Engineer: What chemical problem does this site on the nitroreductase NfnB pose?

Analyst: It mixes oily side chains, charges of both signs and loop backbone, so a binder must cover nonpolar surface without stranding polar groups. All structures and binding effects here are computed, not measured.

Engineer: The target sequence is: MKVSEALDTRITCRAYTDQPVEAEKINRILQSAARSPSGGNLQPWHVWAIGGEKLAEFRSIVQSKIVDNPFGDGATEYDIYPKELSEPYKARRAKCGEDMYASINVAREDKAERQKHFNRNFDLFGAPAAMFFAIDRQMGLGQWSDLGMYIQSIMLMAREEGLHTAPQEAWALWYKTIGEFLAIPDNLMFFCGMGIGYMDENAPINTLRTDRADFNEYAHIEGF

The starting design, a 64-residue minibinder with three helices, is: GREELLEAAFRFYIQIAHFYSAFIGYDQDEIAELYYDYLSERYGFDPETINEIMAYVREWEARQ

Co-folded model of the target and the binder:
């Protein structure tokens, strides 16, 4: 698969088939993604990949806890969103949410159905495998960017392997549960989770294609 | 310490408010009530602690 095809076909996949992800695909993806650059070659990324019985155990823990803990572990270690989100980002997020619900015919007024769909985040949208990412607490903005490049490299490699992904910063609401389950060392801060699997091509939610800003809004080119 | 607990609780509220308003459609009063009940019932915080957290919340909401 060309890099451009991987970029063009990569979506946030919100429905998966039951087909298990092959361990050799996970291994290839994680190893190839480690070619991602980092400042000073620090390689600040840490990843846990789980599937099968281990993932089923994780799901069981979360699904039992979410009944009495709709907000997860009751804290976060970083701000998932800025305290005050300005335009155009506020409007972009609102449109993304409405376009997603439009793809599955859920009205804005139907809070109960929207809550039901939101809770699917904490079931990894039914993904048969998951990855969880952490970074050493000493790291700064440059290393957080390097971690993001590693995660994007995984998503592109997943496309080459015939897989889809759903990265979810909302898992930061569950950082204690995840940290205990995976035995993440205290010097590492948990960042986010990502479901991985074979896309359910028949699910309407997977027809969503999020908009991009006009080129001239984010790119400024001179001297060519 | 106590200041760290209050700041952590307020940080958590802001994140919940982002998710519940943007993706479910709760207004600020609905989110504040849900969060107050959550702190009281689920985590057993005393009313004085909850009211102090909610003062930070109301101050933040006034700036939105």
């Amino acid at each position: 698969m060309k890099v451009s095809e991987a970029l063009d076909t990569r979506i946030t996949c919100r429905a998966y088939t039951d087909q298990p992800v092959e361990a050799e695909k996970i291994n290839r993806i994680l190893q190839s993604a480690a070619r991602s650059p980092s400042g000073g070659n620090l390689q600040p990324w840490h990843v846990w990949a789980i599937g099968g019985e281990k993932l089923a155990e994780f799901r069981s823990i979360v699904q039992s806890k979410i009944v009495d803990n709709p907000f997860g572990d009751g804290a976060t270690e970083y701000d998932i969103y800025p305290k005050e989100l300005s335009e155009p980002y506020k409007a972009r997020r609102a449109k993304c949410g409405e376009d997603m619900y439009a793809s599955i015919n859920v009205a804005r007024e139907d809070k109960a159905e929207r809550q039901k769909h939101f809770n699917r985040n904490f079931d990894l949208f039914g993904a048969p495998a998951a990855m969880f990412f952490a970074i050493d607490r000493q790291m700064g903005l440059g290393q957080w960017s390097d971690l993001g490049m590693y995660i994007q490299s995984i998503m592109l490699m997943a496309r080459e392997e015939g897989l889809h992904t759903a990265p979810q910063e909302a898992w930061a609401l569950w950082y204690k549960t995840i940290g205990e389950f995976l035995a993440i060392p205290d010097n590492l801060m948990f960042f986010c989770g990502m479901g991985i699997g074979y896309m359910d091509e028949n699910a309407p939610i997977n027809t969503l294609r999020t908009d991009r800003a006009d080129f001239n809004e984010y790119a400024h080119i001179e001297g060519f | 310490g106590r200041e760290e607990l209050l700041e952590a609780a307020f940080r958590f509220y802001i994140q919940i408010a982002h998710f519940y308003s943007a993706f479910i459609g709760y207004d600020q009063d609905e989110i504040a009530e849900l969060y107050y009940d959550y702190l009281s019932e689920r985590y057993g915080f005393d009313p004085e602690t909850i009211n102090e957290i909610m003062a930070y919340v109301r101050e933040w909401e006034a700036r939105q």

The first trial edits the binder with tyrosine in place of Arg11, tryptophan in place of Tyr26 and aspartate in place of Glu30. What happens?

Analyst: It is predicted to bind worse. On helix 1, Tyr11 rests against target Lys83, giving up arginine's salt bridge to target Asp79. Loop residue 26 and helix 2 residue 30 both keep their contacts with target Lys111. The lost bridge may matter, but the edits cannot be separated here.

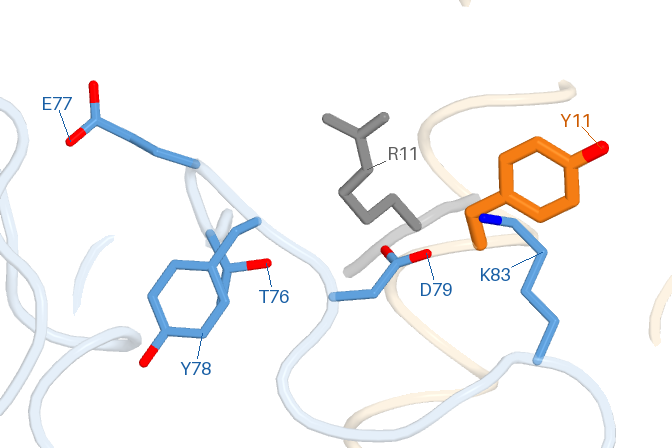
Tyrosine in place of Arg11 near target Asp79 and Lys83, with the old side chain gray, the new one orange and target residues blue. These views use one predicted model apiece and draw its polar contacts as dashes; only those that persist from model to model count as bonds in the text.

Engineer: What about asparagine in place of Glu61, on helix 3?

Analyst: The predicted effect is positive. Neither residue steadily touches the target, and binder Phe23 even loses contact with target Gly97, so the contacts don't explain the gain. This design becomes the parent sequence, the one that further edits build on.

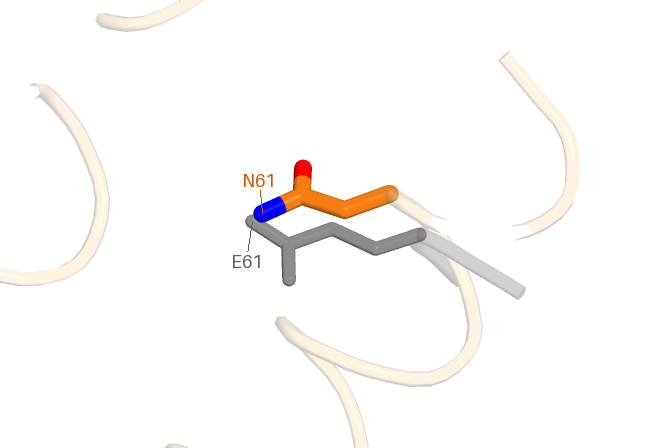
Asparagine in place of Glu61, with no target residue close enough to draw.

Engineer: And tyrosine in place of Phe12, leucine in place of Ile14, serine in place of Glu30 and asparagine in place of Gln64?

Analyst: That is expected to be a much weaker binder. On helix 1, Tyr12 adds hydrogen bonds to the backbone of target Phe71 and Gly74, while Leu14 still meets target Lys83. But Ser30 loses the salt bridge to target Lys111, and the terminal Asn64 loses the hydrogen bond to target Glu84. Shortening these polar side chains may contribute.

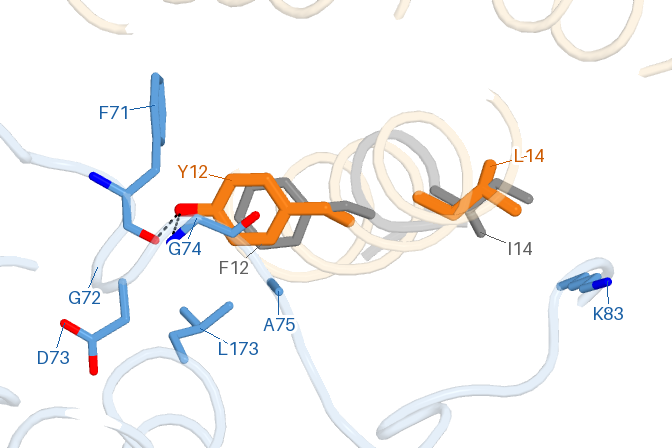
Tyrosine in place of Phe12 and leucine in place of Ile14, near target Phe71, Gly74 and Lys83.

Engineer: How does isoleucine in place of Phe19, on helix 1, fare?

Analyst: Predicted binding is about the same, and the parent sequence stays. Phenylalanine fills a pocket of target Ile80, Tyr81, Phe118, Ala170 and Leu173, whereas isoleucine reaches only Phe118. The contacts don't explain why that loss is tolerated.

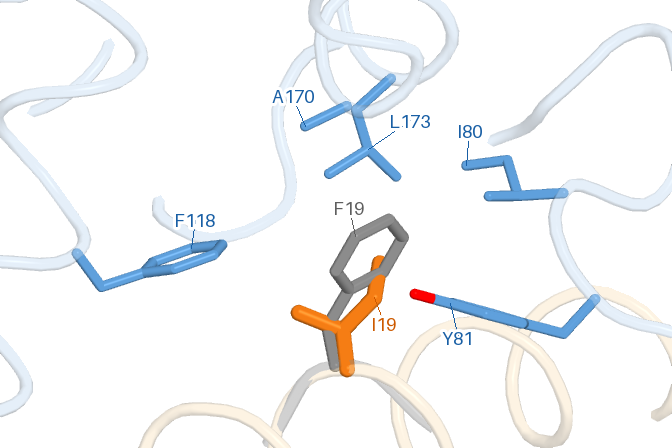
Isoleucine in place of Phe19, near target Ile80, Tyr81, Phe118, Ala170 and Leu173.

Engineer: Suppose helix 1 takes leucine in place of Phe12, arginine in place of Gln15 and phenylalanine in place of Ile16?

Analyst: It is far less likely to bind, by the model. The original residues lie along the target loop, touching Phe71, Asp79 and Ile80 among others. The variant cannot be placed reliably, so its contacts are unknown. Reshaping three neighbours together may spoil the fit.

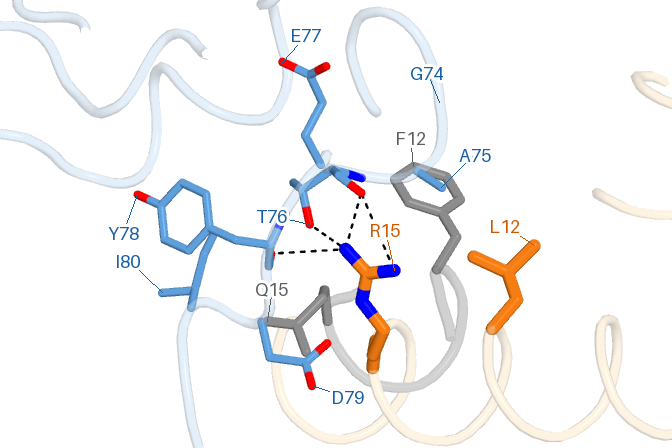
Arginine in place of Gln15 and leucine in place of Phe12, near target Gly74, Thr76, Asp79 and Ile80.

Engineer: What comes of histidine in place of Phe23, late in helix 1?

Analyst: The predicted effect is negative. Histidine keeps the backbone hydrogen bond to target Tyr101 and the contact with target Phe118, but leaves target Arg93. Binder Phe19 also slips off Phe118. A larger, less polar ring probably suits the arginine's flank better.

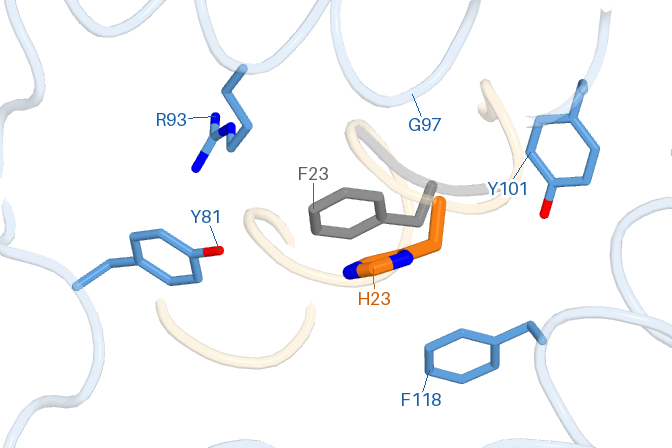
Histidine in place of Phe23, near target Arg93, Tyr101 and Phe118.

Engineer: And tryptophan in place of Tyr26, on its own?

Analyst: It is expected to be a weaker binder. Either ring lies against target Lys111, and helix 2 even gains contacts with target Pro70 and Phe71, so the contacts give no clear reason. This edit may also account for part of the first trial's result.

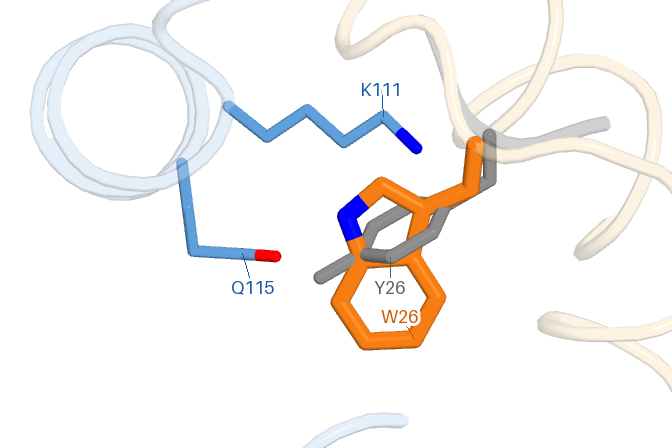
Tryptophan in place of Tyr26, near target Lys111 and Gln115.

Engineer: What does serine in place of Ile24, on helix 1, do?

Analyst: Expected binding is essentially unchanged, so the parent sequence stands. Isoleucine touches target Arg114, Gln115 and Phe118, while little serine retains only Phe118. Other contacts rearrange, with binder His18 and Tyr20 gaining hydrogen bonds to the target backbone, which may compensate.

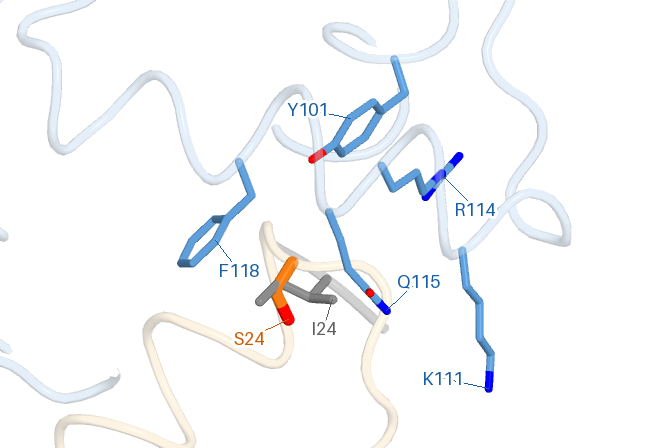
Serine in place of Ile24, near target Arg114, Gln115 and Phe118.

Engineer: How about glutamate in place of Gln15?

Analyst: This is predicted to bind far worse. Glutamine hydrogen-bonds to the backbone of target Ile80 and Tyr81. Glutamate keeps only the Ile80 bond and brings a negative charge beside target Asp79. The shapes are nearly identical, so repulsion and the loss of the amide's donor are likely causes.

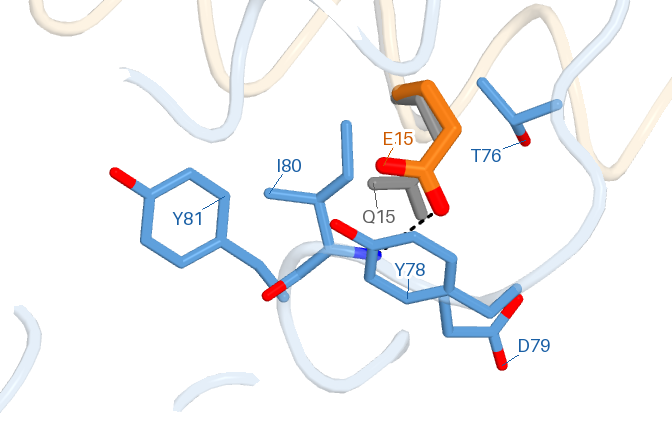
Glutamate in place of Gln15, near target Asp79, Ile80 and Tyr81.

Engineer: What follows from histidine in place of Phe12, tyrosine in place of Phe19, leucine in place of Tyr43 and lysine in place of Tyr56?

Analyst: The design is more likely to bind, by the model, and becomes the parent sequence. His12 hydrogen-bonds to the backbone of target Phe71 and Gly74. Tyr19 keeps phenylalanine's pocket contacts and adds a hydrogen bond to the backbone of target Ala170. Leu43, on helix 2, gives up a bond to Gly74, and position 56, on helix 3, has no steady contact either way. Binder Arg42 gains a salt bridge to target Asp68.

Polar rings may help by pairing with backbone while still packing. Yet Tyr12 made similar bonds in a design predicted to be much weaker, so no single edit earns the credit.

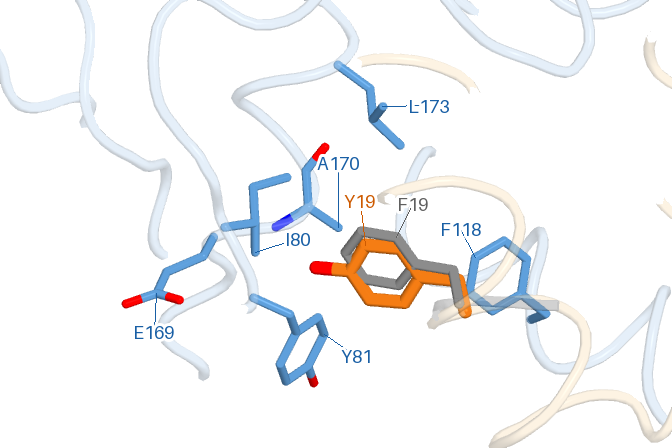
Tyrosine in place of Phe19, near target Ile80, Tyr81, Phe118, Ala170 and Leu173.

Engineer: And asparagine in place of Phe10, arginine in place of Tyr19, phenylalanine in place of Tyr20 and leucine in place of Tyr26?

Analyst: That combination is predicted to bind worse. On helix 1, Asn10 leaves target Lys83, and Phe20 lacks the hydroxyl that bonded to target Gln115. Arg19 touches only Phe118 and Ala170 of the target pocket, and Leu26 just grazes target Lys111. Since isoleucine at 19 is tolerated, reduced packing there is an incomplete explanation. Charge in an oily pocket, or the other losses, may matter.

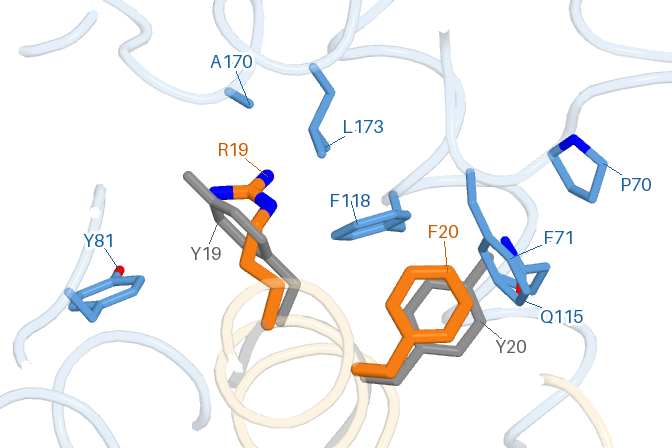
Arginine in place of Tyr19 and phenylalanine in place of Tyr20, near target Phe71, Gln115, Phe118 and Ala170.

Engineer: What about valine in place of Phe10, glutamate in place of Ile14, histidine in place of Tyr20 and histidine in place of Arg42?

Analyst: The predicted effect is strongly negative. Glu14 gains a salt bridge to target Lys83, but Val10 loses touch with that lysine. His20 keeps target Phe71 and drops Gln115, while His42, on helix 2, forfeits the salt bridge to target Asp68. These losses may together outweigh the new charge pair.

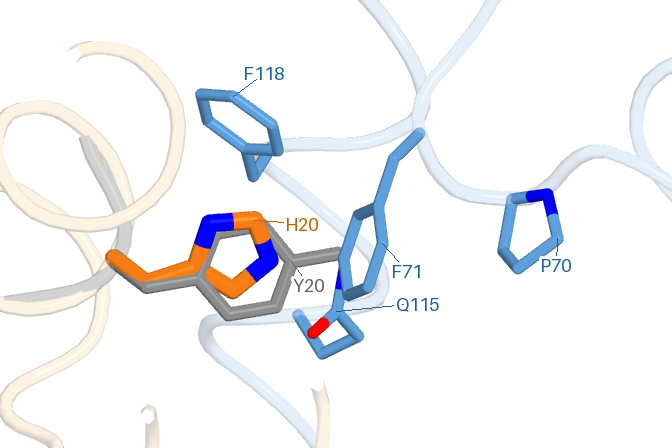
Histidine in place of Tyr20, near target Pro70, Phe71, Gln115 and Phe118.

Engineer: Suppose we take glutamate in place of Phe10, methionine in place of Ile16, isoleucine in place of His18 and leucine in place of Tyr20?

Analyst: A far weaker binder is expected. Met16 extends its packing to target Phe118, but Glu10 leaves target Lys83 and Leu20 leaves target Gln115. Ile18 still touches target Tyr81 and Arg93, yet cannot make histidine's hydrogen bonds to Arg93 and the backbone of target Pro82. Extra oily contact seemingly fails to replace the polar links.

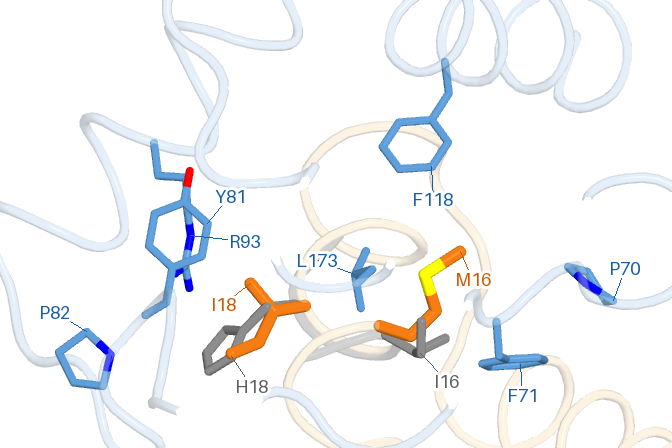
Isoleucine in place of His18 and methionine in place of Ile16, near target Phe71, Pro82, Arg93 and Phe118.

Engineer: How do isoleucine in place of Ala8, asparagine in place of Arg11 and alanine in place of Val57 fare?

Analyst: The design is predicted to bind better and becomes the parent sequence. Early in helix 1, Ile8 settles against target Ala75, which alanine only brushed. Asn11 trades the salt bridge to target Asp79 for a hydrogen bond to target Lys83, so that bridge appears dispensable. Position 57, on helix 3, stays without steady contact. A closer fit to the target loop may help, though no edit is isolated.

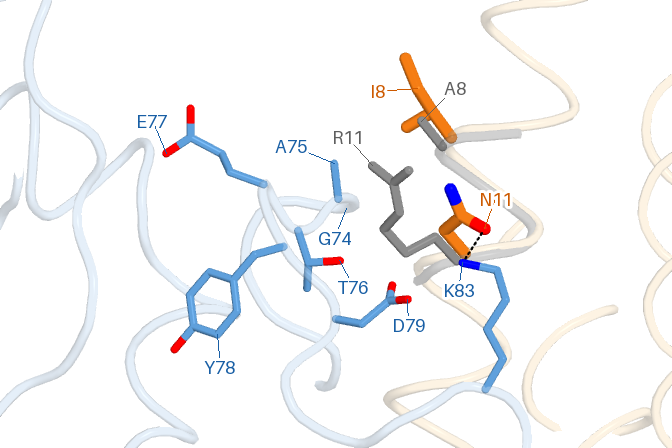
Asparagine in place of Arg11 and isoleucine in place of Ala8, near target Ala75, Asp79 and Lys83.

Engineer: And glutamine in place of Ile16?

Analyst: By the model, it is much less likely to bind. Isoleucine packs against target Phe71 and Leu173. Glutamine still touches Phe71 and bonds to its backbone, but loses Leu173, while binder Ile8, His12 and Gln15 each shed a contact. An amide probably suits this oily patch poorly.

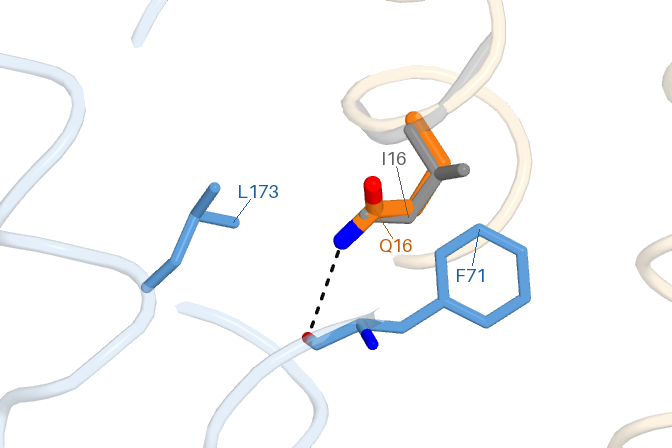
Glutamine in place of Ile16, near target Phe71 and Leu173.

Engineer: Which design is best overall?

Analyst: The one from the fourteenth trial, carrying Ile8, Asn11, His12, Tyr19, Leu43, Lys56, Ala57 and Asn61. It is predicted to bind far better than the start, with a confidently modelled interface.

Its sequence is: GREELLEIAFNHYIQIAHYYSAFIGYDQDEIAELYYDYLSERLGFDPETINEIMAKAREWNARQ

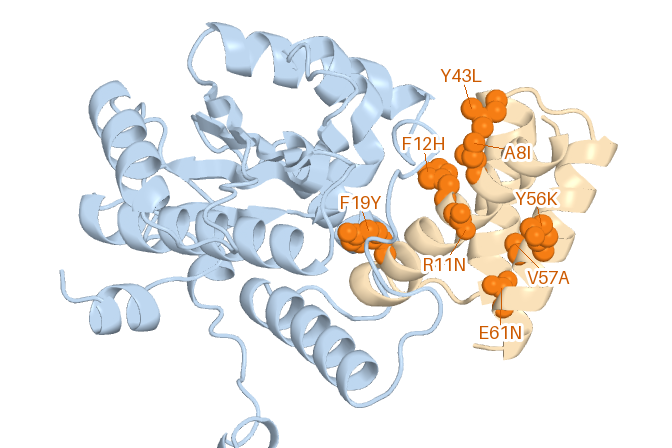
The final complex, with the target pale blue, the binder pale orange and side chains that differ from the start as orange spheres.

Engineer: So what does this target want from a binder?

Analyst: The predictions favor an interface carried by helix 1. Single edits support a neutral amide at binder position 15 for the target's Ile80 and Tyr81 backbone, a nonpolar side chain at 16 for target Phe71 and Leu173, and phenylalanine at 23 beside target Arg93.

Grouped edits suggest, less firmly, isoleucine at 8 and hydrogen-bonding rings at 12, 18, 19 and 20, with binder Glu30 and Arg42 pairing with target Lys111 and Asp68. Positions 19 and 24 each tolerate a smaller side chain. The predictions disfavor an acid at 15, a polar amide at 16, histidine at 23 and tryptophan at 26.